# Designing a minibinder for an IPExxxVDY family protein

The target was an IPExxxVDY family protein from a Chitinophagales bacterium.

Target sequence: MKIPAVYNLSHLSKNIIGLPDSQFSGVLLGIATQVKEYQLCWHLNKILHFNLQRGEDVEIINKKKNKTSVFSFFRFEDDLDKKITYVVANKHHGEYLIPEVKQVDYLLLIRGELSLVQQENLVLQLKNIPIIQLVILLEYGRLRSRNNLTFE

Starting binder: DEDEYDYEISLKQLKELIEAQLKLLENHLKEPEENKDPDEDLIKQIKKLIKKFKKISKESDDAEELNKFLDEEKDNYENLFKIIDKIEEKN

Here is the predicted structure of the unmutated complex.
């Protein structure tokens, strides 16, 4: 019996868990801004006391077009609060990581428990950053492209 | 049914984005008074884009129309900001 190496363990894990990631713990924000990702993350680190550091770009492969799109990716793991914060570009040369929200330039994702007060304070802090033009709260579970945000 | 998620960016939020982008353009127009050698072509492009943003902000209450406008003007405003950012790098 042959077991394809690429997919058998991953497939078994999905079946054993039996759950899509339909219960999301955290917050997902869309950010509109004219500045580049390094400048955005610098402001977030300074003002919100994050330590966002650049990771490997998120790659999306479109096999029909033989095309790979890459999206800048930043990560901050806060072990004390048991949270992981991500910033990822939503656009690369006319392609989108989350096409449902094309006016969003960057996605800010925090995985972990946040109270409603913490979420509201985060949004208010972001809105007070002069280079940020729009902050929107996105409902993770309603994004058809949400699997692009798993960041494993 | 598959396009229902396109409603997560509300008409109000699109108007907020347009007003934020308009305000940024207007602020940069005021800055040329400090520059003794203003780039007249840049000033003309900023004024042209301000007119477009003011028009759509006043005349449209349609989210699809606002999304289309923002998509169509994205390259123009991004290019303008690249030029503006180069001028302001000394500040």
């Amino acid at each position: 019996m042959k077991i394809p190496a690429v997919y058998n363990l991953s497939h078994l894990s999905k079946n054993i868990i039996g759950l899509p990631d339909s219960q999301f713990s955290g917050v997902l924000l869309g950010i509109a801004t004219q500045v580049k990702e390094y400048q955005l993350c610098w402001h977030l680190n300074k003002i919100l006391h994050f330590n966002l550091q650049r990771g490997e770009d998120v790659e999306i492969i479109n096999k029909k077009k033989n095309k790979t799109s890459v999206f800048s990716f930043f990560r901050f793991e806060d072990d004390l609060d048991k949270k992981i914060t991500y910033v990822v570009a939503n656009k690369h040369h006319g392609e989108y990581l989350i096409p449902e929200v094309k006016q969003v330039d960057y996605l800010l994702l925090i995985r972990g428990e946040l109270s409603l007060v913490q979420q509201e304070n985060l949004v208010l802090q972001l809105k007070n950053i002069p280079i940020i033009q729009l902050v929107i709260l996105l409902e993770y579970g309603r994004l058809r492209s949400r699997n692009n945000l798993t960041f494993e | 049914d598959e396009d229902e998620y396109d409603y997560e960016i509300s008409l109000k939020q699109l108007k907020e984005l347009i007003e934020a982008q308009l305000k940024l353009l207007e602020n940069h127009l005021k800055e040329p008074e400090e520059n003794k050698d203003p780039d007249e072509d840049l000033i003309k492009q900023i004024k042209k884009l301000i007119k477009k943003f003011k028009k759509i902000s006043k005349e449209s209450d349609d989210a699809e129309e606002l999304n289309k406008f923002l998509d169509e003007e994205k390259d123009n405003y991004e290019n303008l900001f690249k030029i503006i950012d180069k001028i302001e790098e000394k500040n």

All structures and outcomes below came from computation, and none was measured in an experiment.

## The N-terminal loop and helix 1

Round 1 made the mutation E2W in the binder's N-terminal loop, where Glu2 only grazed the target's Arg144. Computed binding went down, and the starting design remained the running best. The variant had no reliable placement on the target, so the cause was unclear.

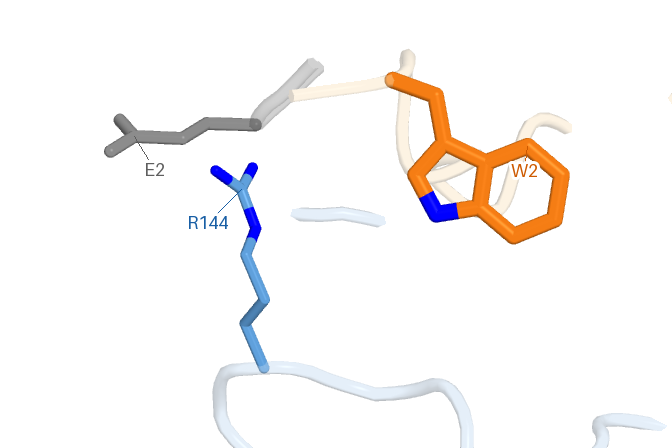
E2W overlaid on the earlier pose near Arg144, with the old side chain gray, the new one orange and target residues blue. Here and below, any dashes link polar atoms that lie close in one sampled model; the text follows the consensus of the predictions, so the two can differ.

Round 2 introduced Q13D in helix 1, where Gln13 rested on the target's Ile136. Predicted affinity was much higher, and this variant became the running best. Asp13 lay against both Leu134 and Ile136, while the binder's Asp6 gained a salt bridge and a backbone hydrogen bond with the target's Arg142. A charged group is an unlikely partner for hydrophobic residues, so the benefit may have come from a shorter side chain letting the binder settle closer.

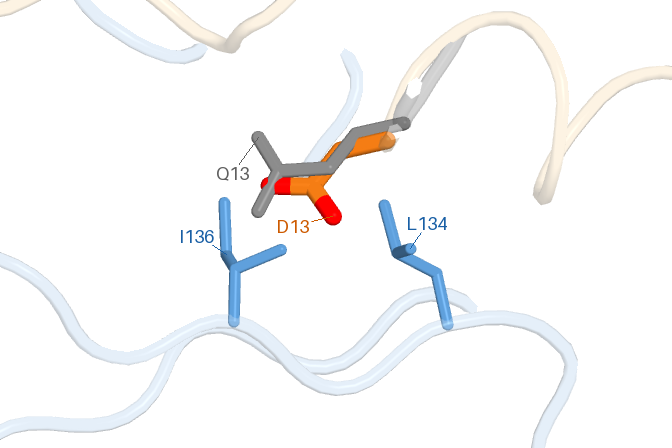
Q13D beside the target's Leu134 and Ile136.

## Helix 3 and its neighbors

Round 3 combined D13E, Q21E, N67W and E78R. In helix 1, Asp13 had its new hydrophobic contacts and Gln21 hydrogen-bonded to the target's Gln133. In helix 3, Asn67 brushed the target's Gln103 and Glu78 sat near its Asp105. The set was predicted to be severely damaging and was dropped. No dependable pose emerged. Arg78 might have been repelled by the target's nearby Lys91, but no mutation could be singled out.

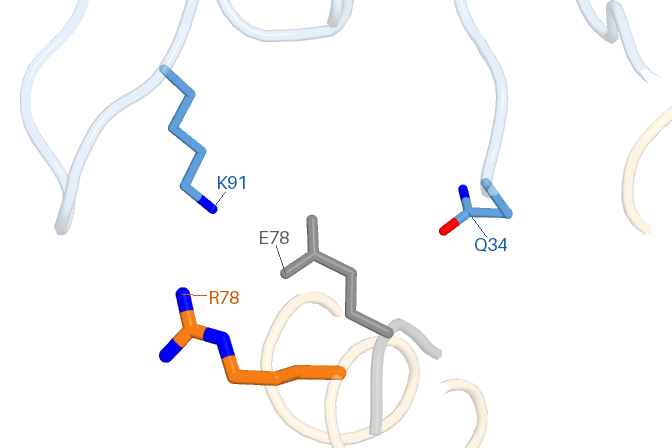
E78R overlaid on the earlier pose, near the target's Gln34 and Lys91.

Round 4 tested D71L, replacing a helix 3 aspartate that hydrogen-bonded to the target's Gln103. The mutation was predicted to be tolerated, and the running best stood. Leu71 leaned on the target's Lys102 and Gln103, suggesting that nonpolar contact could compensate for the lost bond.

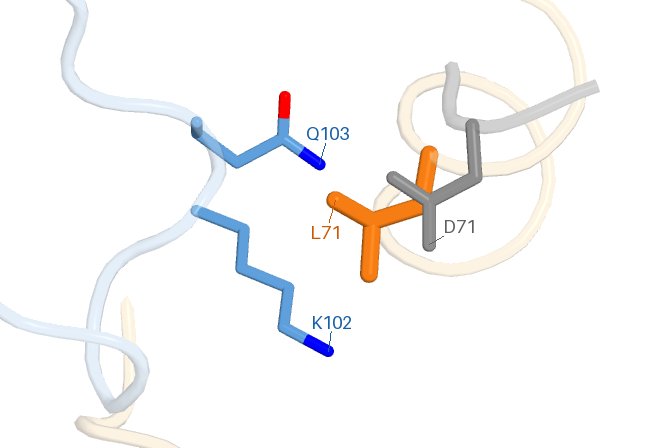
D71L beside the target's Lys102 and Gln103.

Round 5 paired E2D with E78D. Glu2 now had no lasting contact, and Glu78 lay close to the like-charged Asp105 of the target. The variant was predicted to bind more tightly and became the running best. Asp78 remained near Asp105 but formed a salt bridge with Lys91 and a hydrogen bond with Gln34. Since Asp2 made no steady contact, the shorter acid at 78 was the likelier contributor, though it was not tested alone.

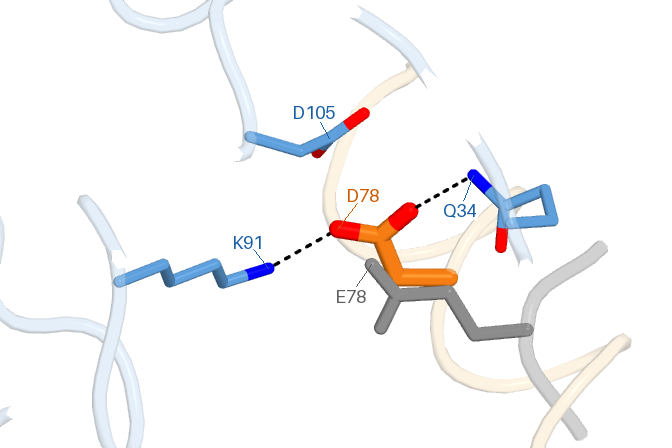
E78D among the target's Gln34, Lys91 and Asp105.

## The loop and the helical face

Round 6 brought together E4P, Y5A, D75G and D85E. In the loop, Glu4 made a backbone hydrogen bond to the target's Arg144, and Tyr5 lay on its Glu100. In helix 3, Asp75 paired with the target's Lys91 and Asp85 skimmed its Lys36. Computed binding fell sharply, and the set was discarded. Pro4 and Ala5 kept only glancing contacts, while Gly75 and Glu85 kept none. The lost loop contacts, the lost salt bridge and glycine's tendency to loosen helices could all have contributed.

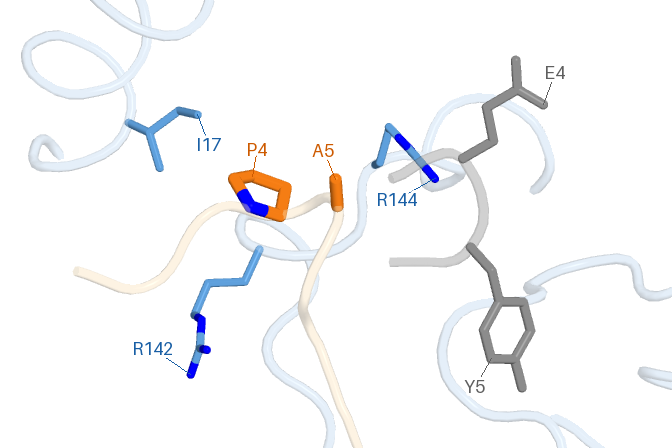
E4P and Y5A near the target's Ile17, Arg142 and Arg144, with the old binder overlaid on the new pose.

Round 7 made F81I in helix 3, where Phe81 pressed against the target's Gln34. Predicted affinity was higher, giving a new running best. Ile81 hardly reached Gln34, and the binder's Tyr77 and Asp78 lost their contacts with it, while Gln21 regained its hydrogen bond to the target's Gln133. Removing the ring may have eased the fit, but the contacts did not clearly explain the gain.

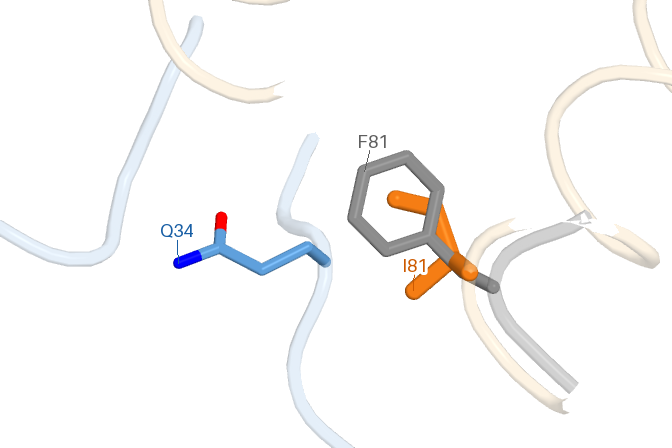
F81I beside the target's Gln34.

Round 8 combined D3E, E16D, L17I and D75P. Asp3 had no steady partner, Glu16 grazed the target's Gln133 and Leu134, Leu17 lay on its Gln103 and Leu134, and Asp75 paired with its Lys91. The variant was predicted to bind far more weakly and was rejected. Its placement was uncertain. Proline disrupts helices and cannot form a salt bridge, making Pro75 a plausible culprit, although branched Ile17 might also have fitted poorly.

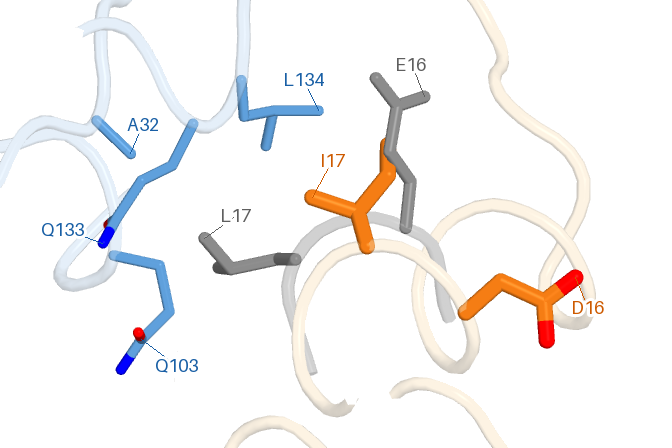
L17I and E16D overlaid on the earlier pose, near the target's Ala32, Gln103, Gln133 and Leu134.

Round 9 tried L70Y and D75N in helix 3. Leu70 touched the target's Gln103 and hydrogen-bonded to it through the backbone, while Asp75 held the Lys91 salt bridge. Predicted affinity was much lower, so neither mutation was kept. Tyr70 still touched Gln103, but the binder's residues 70 and 71 both lost their hydrogen bonds to it. Neutral Asn75 merely brushed the target's Tyr96. Either added bulk or lost charge could have been responsible.

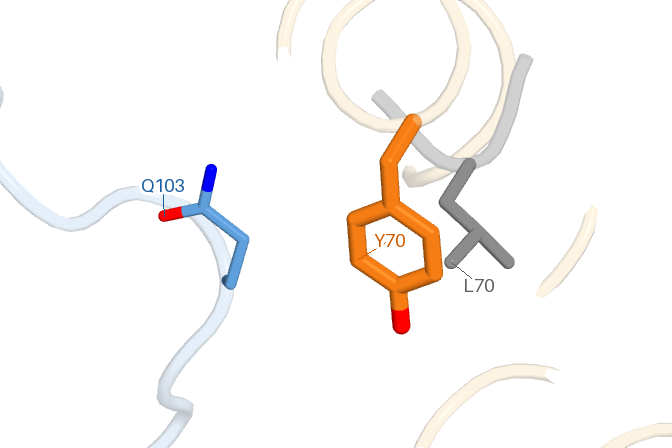
L70Y beside the target's Gln103.

Round 10 made Y7Q, E16K, L17R and Y77L. The loop's Tyr7 lay against the target's Val101, Leu138 and Leu143 and hydrogen-bonded to the Leu137 backbone. Glu16 and Leu17 sat as in round 8, and Tyr77 in helix 3 hydrogen-bonded to the target's Gln133. Computed binding went down steeply, and the running best stayed. No convincing pose was found. Replacing Tyr7 and Leu17 with polar residues probably sacrificed hydrophobic contact, though their effects were not separated from the others.

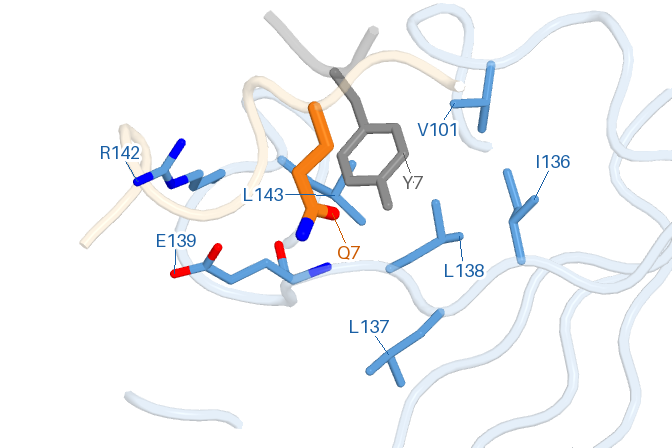
Y7Q overlaid on the earlier pose, near target residues including Val101, Leu137, Leu138 and Leu143.

## Helices 2 and 3

Round 11 introduced K74I in helix 3, where Lys74 formed a salt bridge with the target's Asp105. It was predicted to be highly damaging and was not retained. Ile74 only skimmed the target's Lys91, Tyr96 and Lys102, and hydrogen bonds from the binder's Tyr7, Gln21 and Leu70 vanished. The charge pair appeared to help position the whole binder.

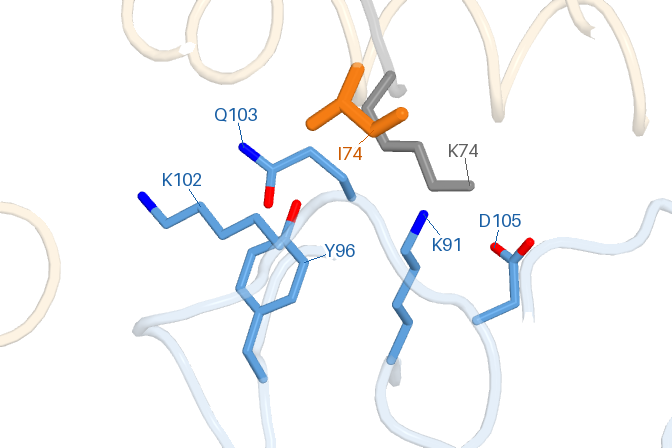
K74I near the target's Lys91, Tyr96, Lys102, Gln103 and Asp105.

Round 12 made I56A in helix 2, where Ile56 had no lasting target contact. Computed binding was essentially unchanged, and the running best was kept. Ala56 also stayed clear of the target, which probably explained the tolerance.

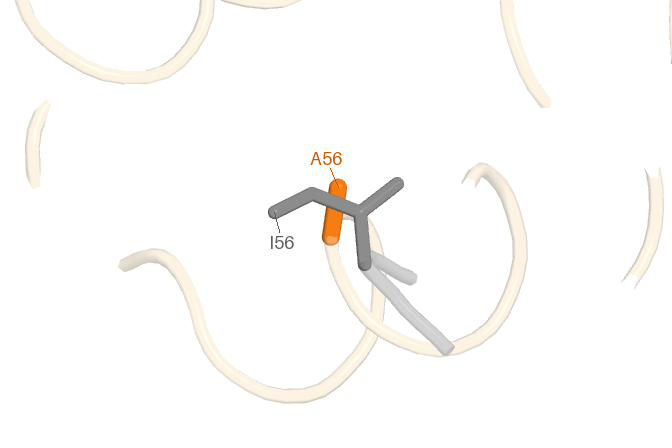
I56A, with no target residue close enough to show.

Round 13 tested K74S at the lysine paired with the target's Asp105. The variant was predicted to bind much more weakly and was set aside. Ser74 made no steady contact. Since a hydrophobic and a small polar replacement both fared badly, lysine's charge and reach were probably what mattered.

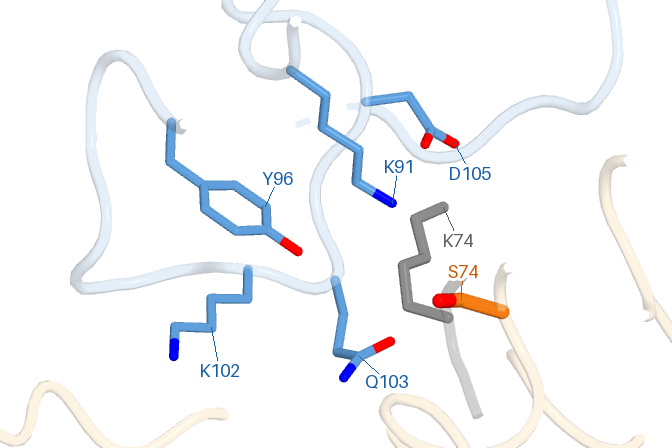
K74S near the target's Lys91, Tyr96, Lys102, Gln103 and Asp105.

## The rim of the interface

Round 14 made Q21K in helix 1, where Gln21 hydrogen-bonded to the target's Gln133. Predicted affinity stayed about level, and the mutation was not adopted. Lys21 preserved the bond, suggesting that either long hydrogen-bond donor would serve.

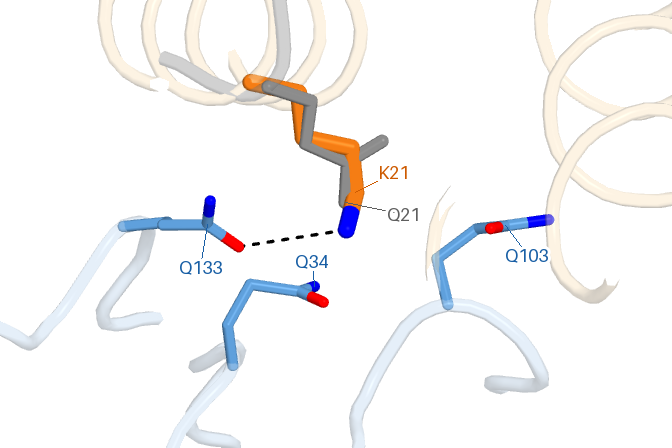
Q21K near the target's Gln34, Gln103 and Gln133.

Round 15 tried E16Q, also in helix 1, where Glu16 lightly touched the target's Gln133 and Leu134. The change was predicted to be tolerated, leaving the running best in place. Gln16 added a hydrogen bond to the Gln133 backbone, but such a peripheral bond may offer little over bonding to water.

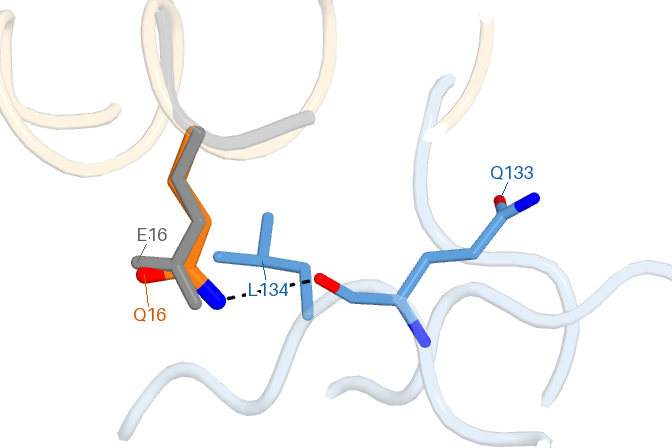
E16Q beside the target's Gln133 and Leu134.

Round 16 combined D6N, E19N, P32Q and K82D. The loop's Asp6 formed a salt bridge with the target's Arg144, while Glu19 and Pro32 in helix 1 and Lys82 in helix 3 had no steady partners. Computed binding went up, and the variant became the running best. Asn6 gave up its salt bridge and just grazed the target's Glu100, and Asn19 and Gln32 stayed off the interface. Asp82 formed a salt bridge with the target's Lys36, a plausible source of the gain, although it was not isolated.

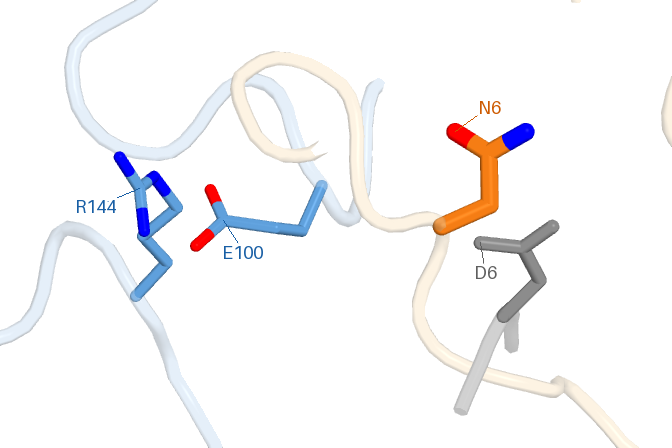
D6N near the target's Glu100 and Arg144.

Round 17 made K12E, Q21K, S57K and D78E. Lys12 in helix 1 and Ser57 in helix 2 lacked steady contacts, Gln21 bonded to the target's Gln133, and Asp78 paired with its Lys91 near Asp105. Predicted affinity was lower, and the set was dropped. Lys21 and Glu78 kept those interactions, but the binder shifted and Leu70 lost its backbone bond to the target's Gln103. Q21K alone had been neutral earlier, and a preference for the shorter acid at 78 would agree with round 5, though neither round isolated it.

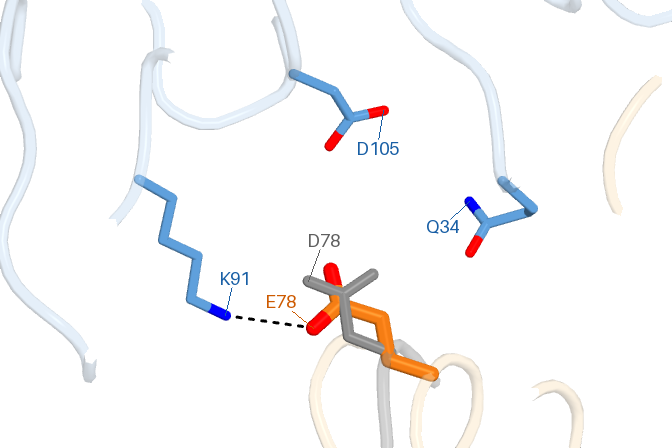
D78E among the target's Gln34, Lys91 and Asp105.

## What the target wants

The best design came from round 16 and carried E2D, D6N, Q13D, E19N, P32Q, E78D, F81I and K82D. It was predicted to bind far more tightly than the start, with a confidently modelled interface.

Final binder: DDDEYNYEISLKDLKELINAQLKLLENHLKEQEENKDPDEDLIKQIKKLIKKFKKISKESDDAEELNKFLDEEKDNYDNLIDIIDKIEEKN

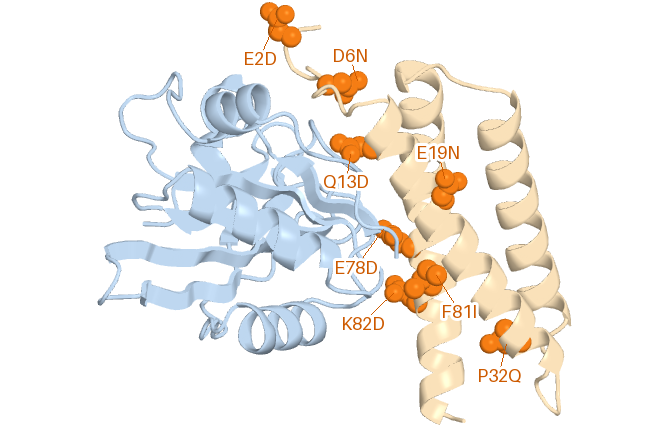
The final complex, with the target pale blue, the binder pale orange and side chains that differ from the start as orange spheres.

The predictions favored a binder that matched charges along helix 3. The clearest requirement was Lys74 opposite the target's Asp105. Acids at binder positions 75, 78 and 82 suited the target's Lys91 and Lys36, although that evidence came from combined mutations. Leu70 and Asp71 engaged the target's Gln103, with leucine also tolerated at 71, and isoleucine was preferred to phenylalanine at 81.

Elsewhere, the best model placed the binder's Tyr7 against the target's Val101, Leu138 and Leu143, and its Ile9, Asp13 and Leu17 along the hydrophobic strand bearing Leu134 and Ile136. Short aspartate was strongly favored over glutamine at 13, while glutamine or lysine at 21 could bond to the target's Gln133.

The predictions argued against removing the charge at 74 or placing tryptophan at 2. More tentatively, they disfavored losing the acid at 75, enlarging Leu70, and replacing Tyr7 or Leu17 with polar residues.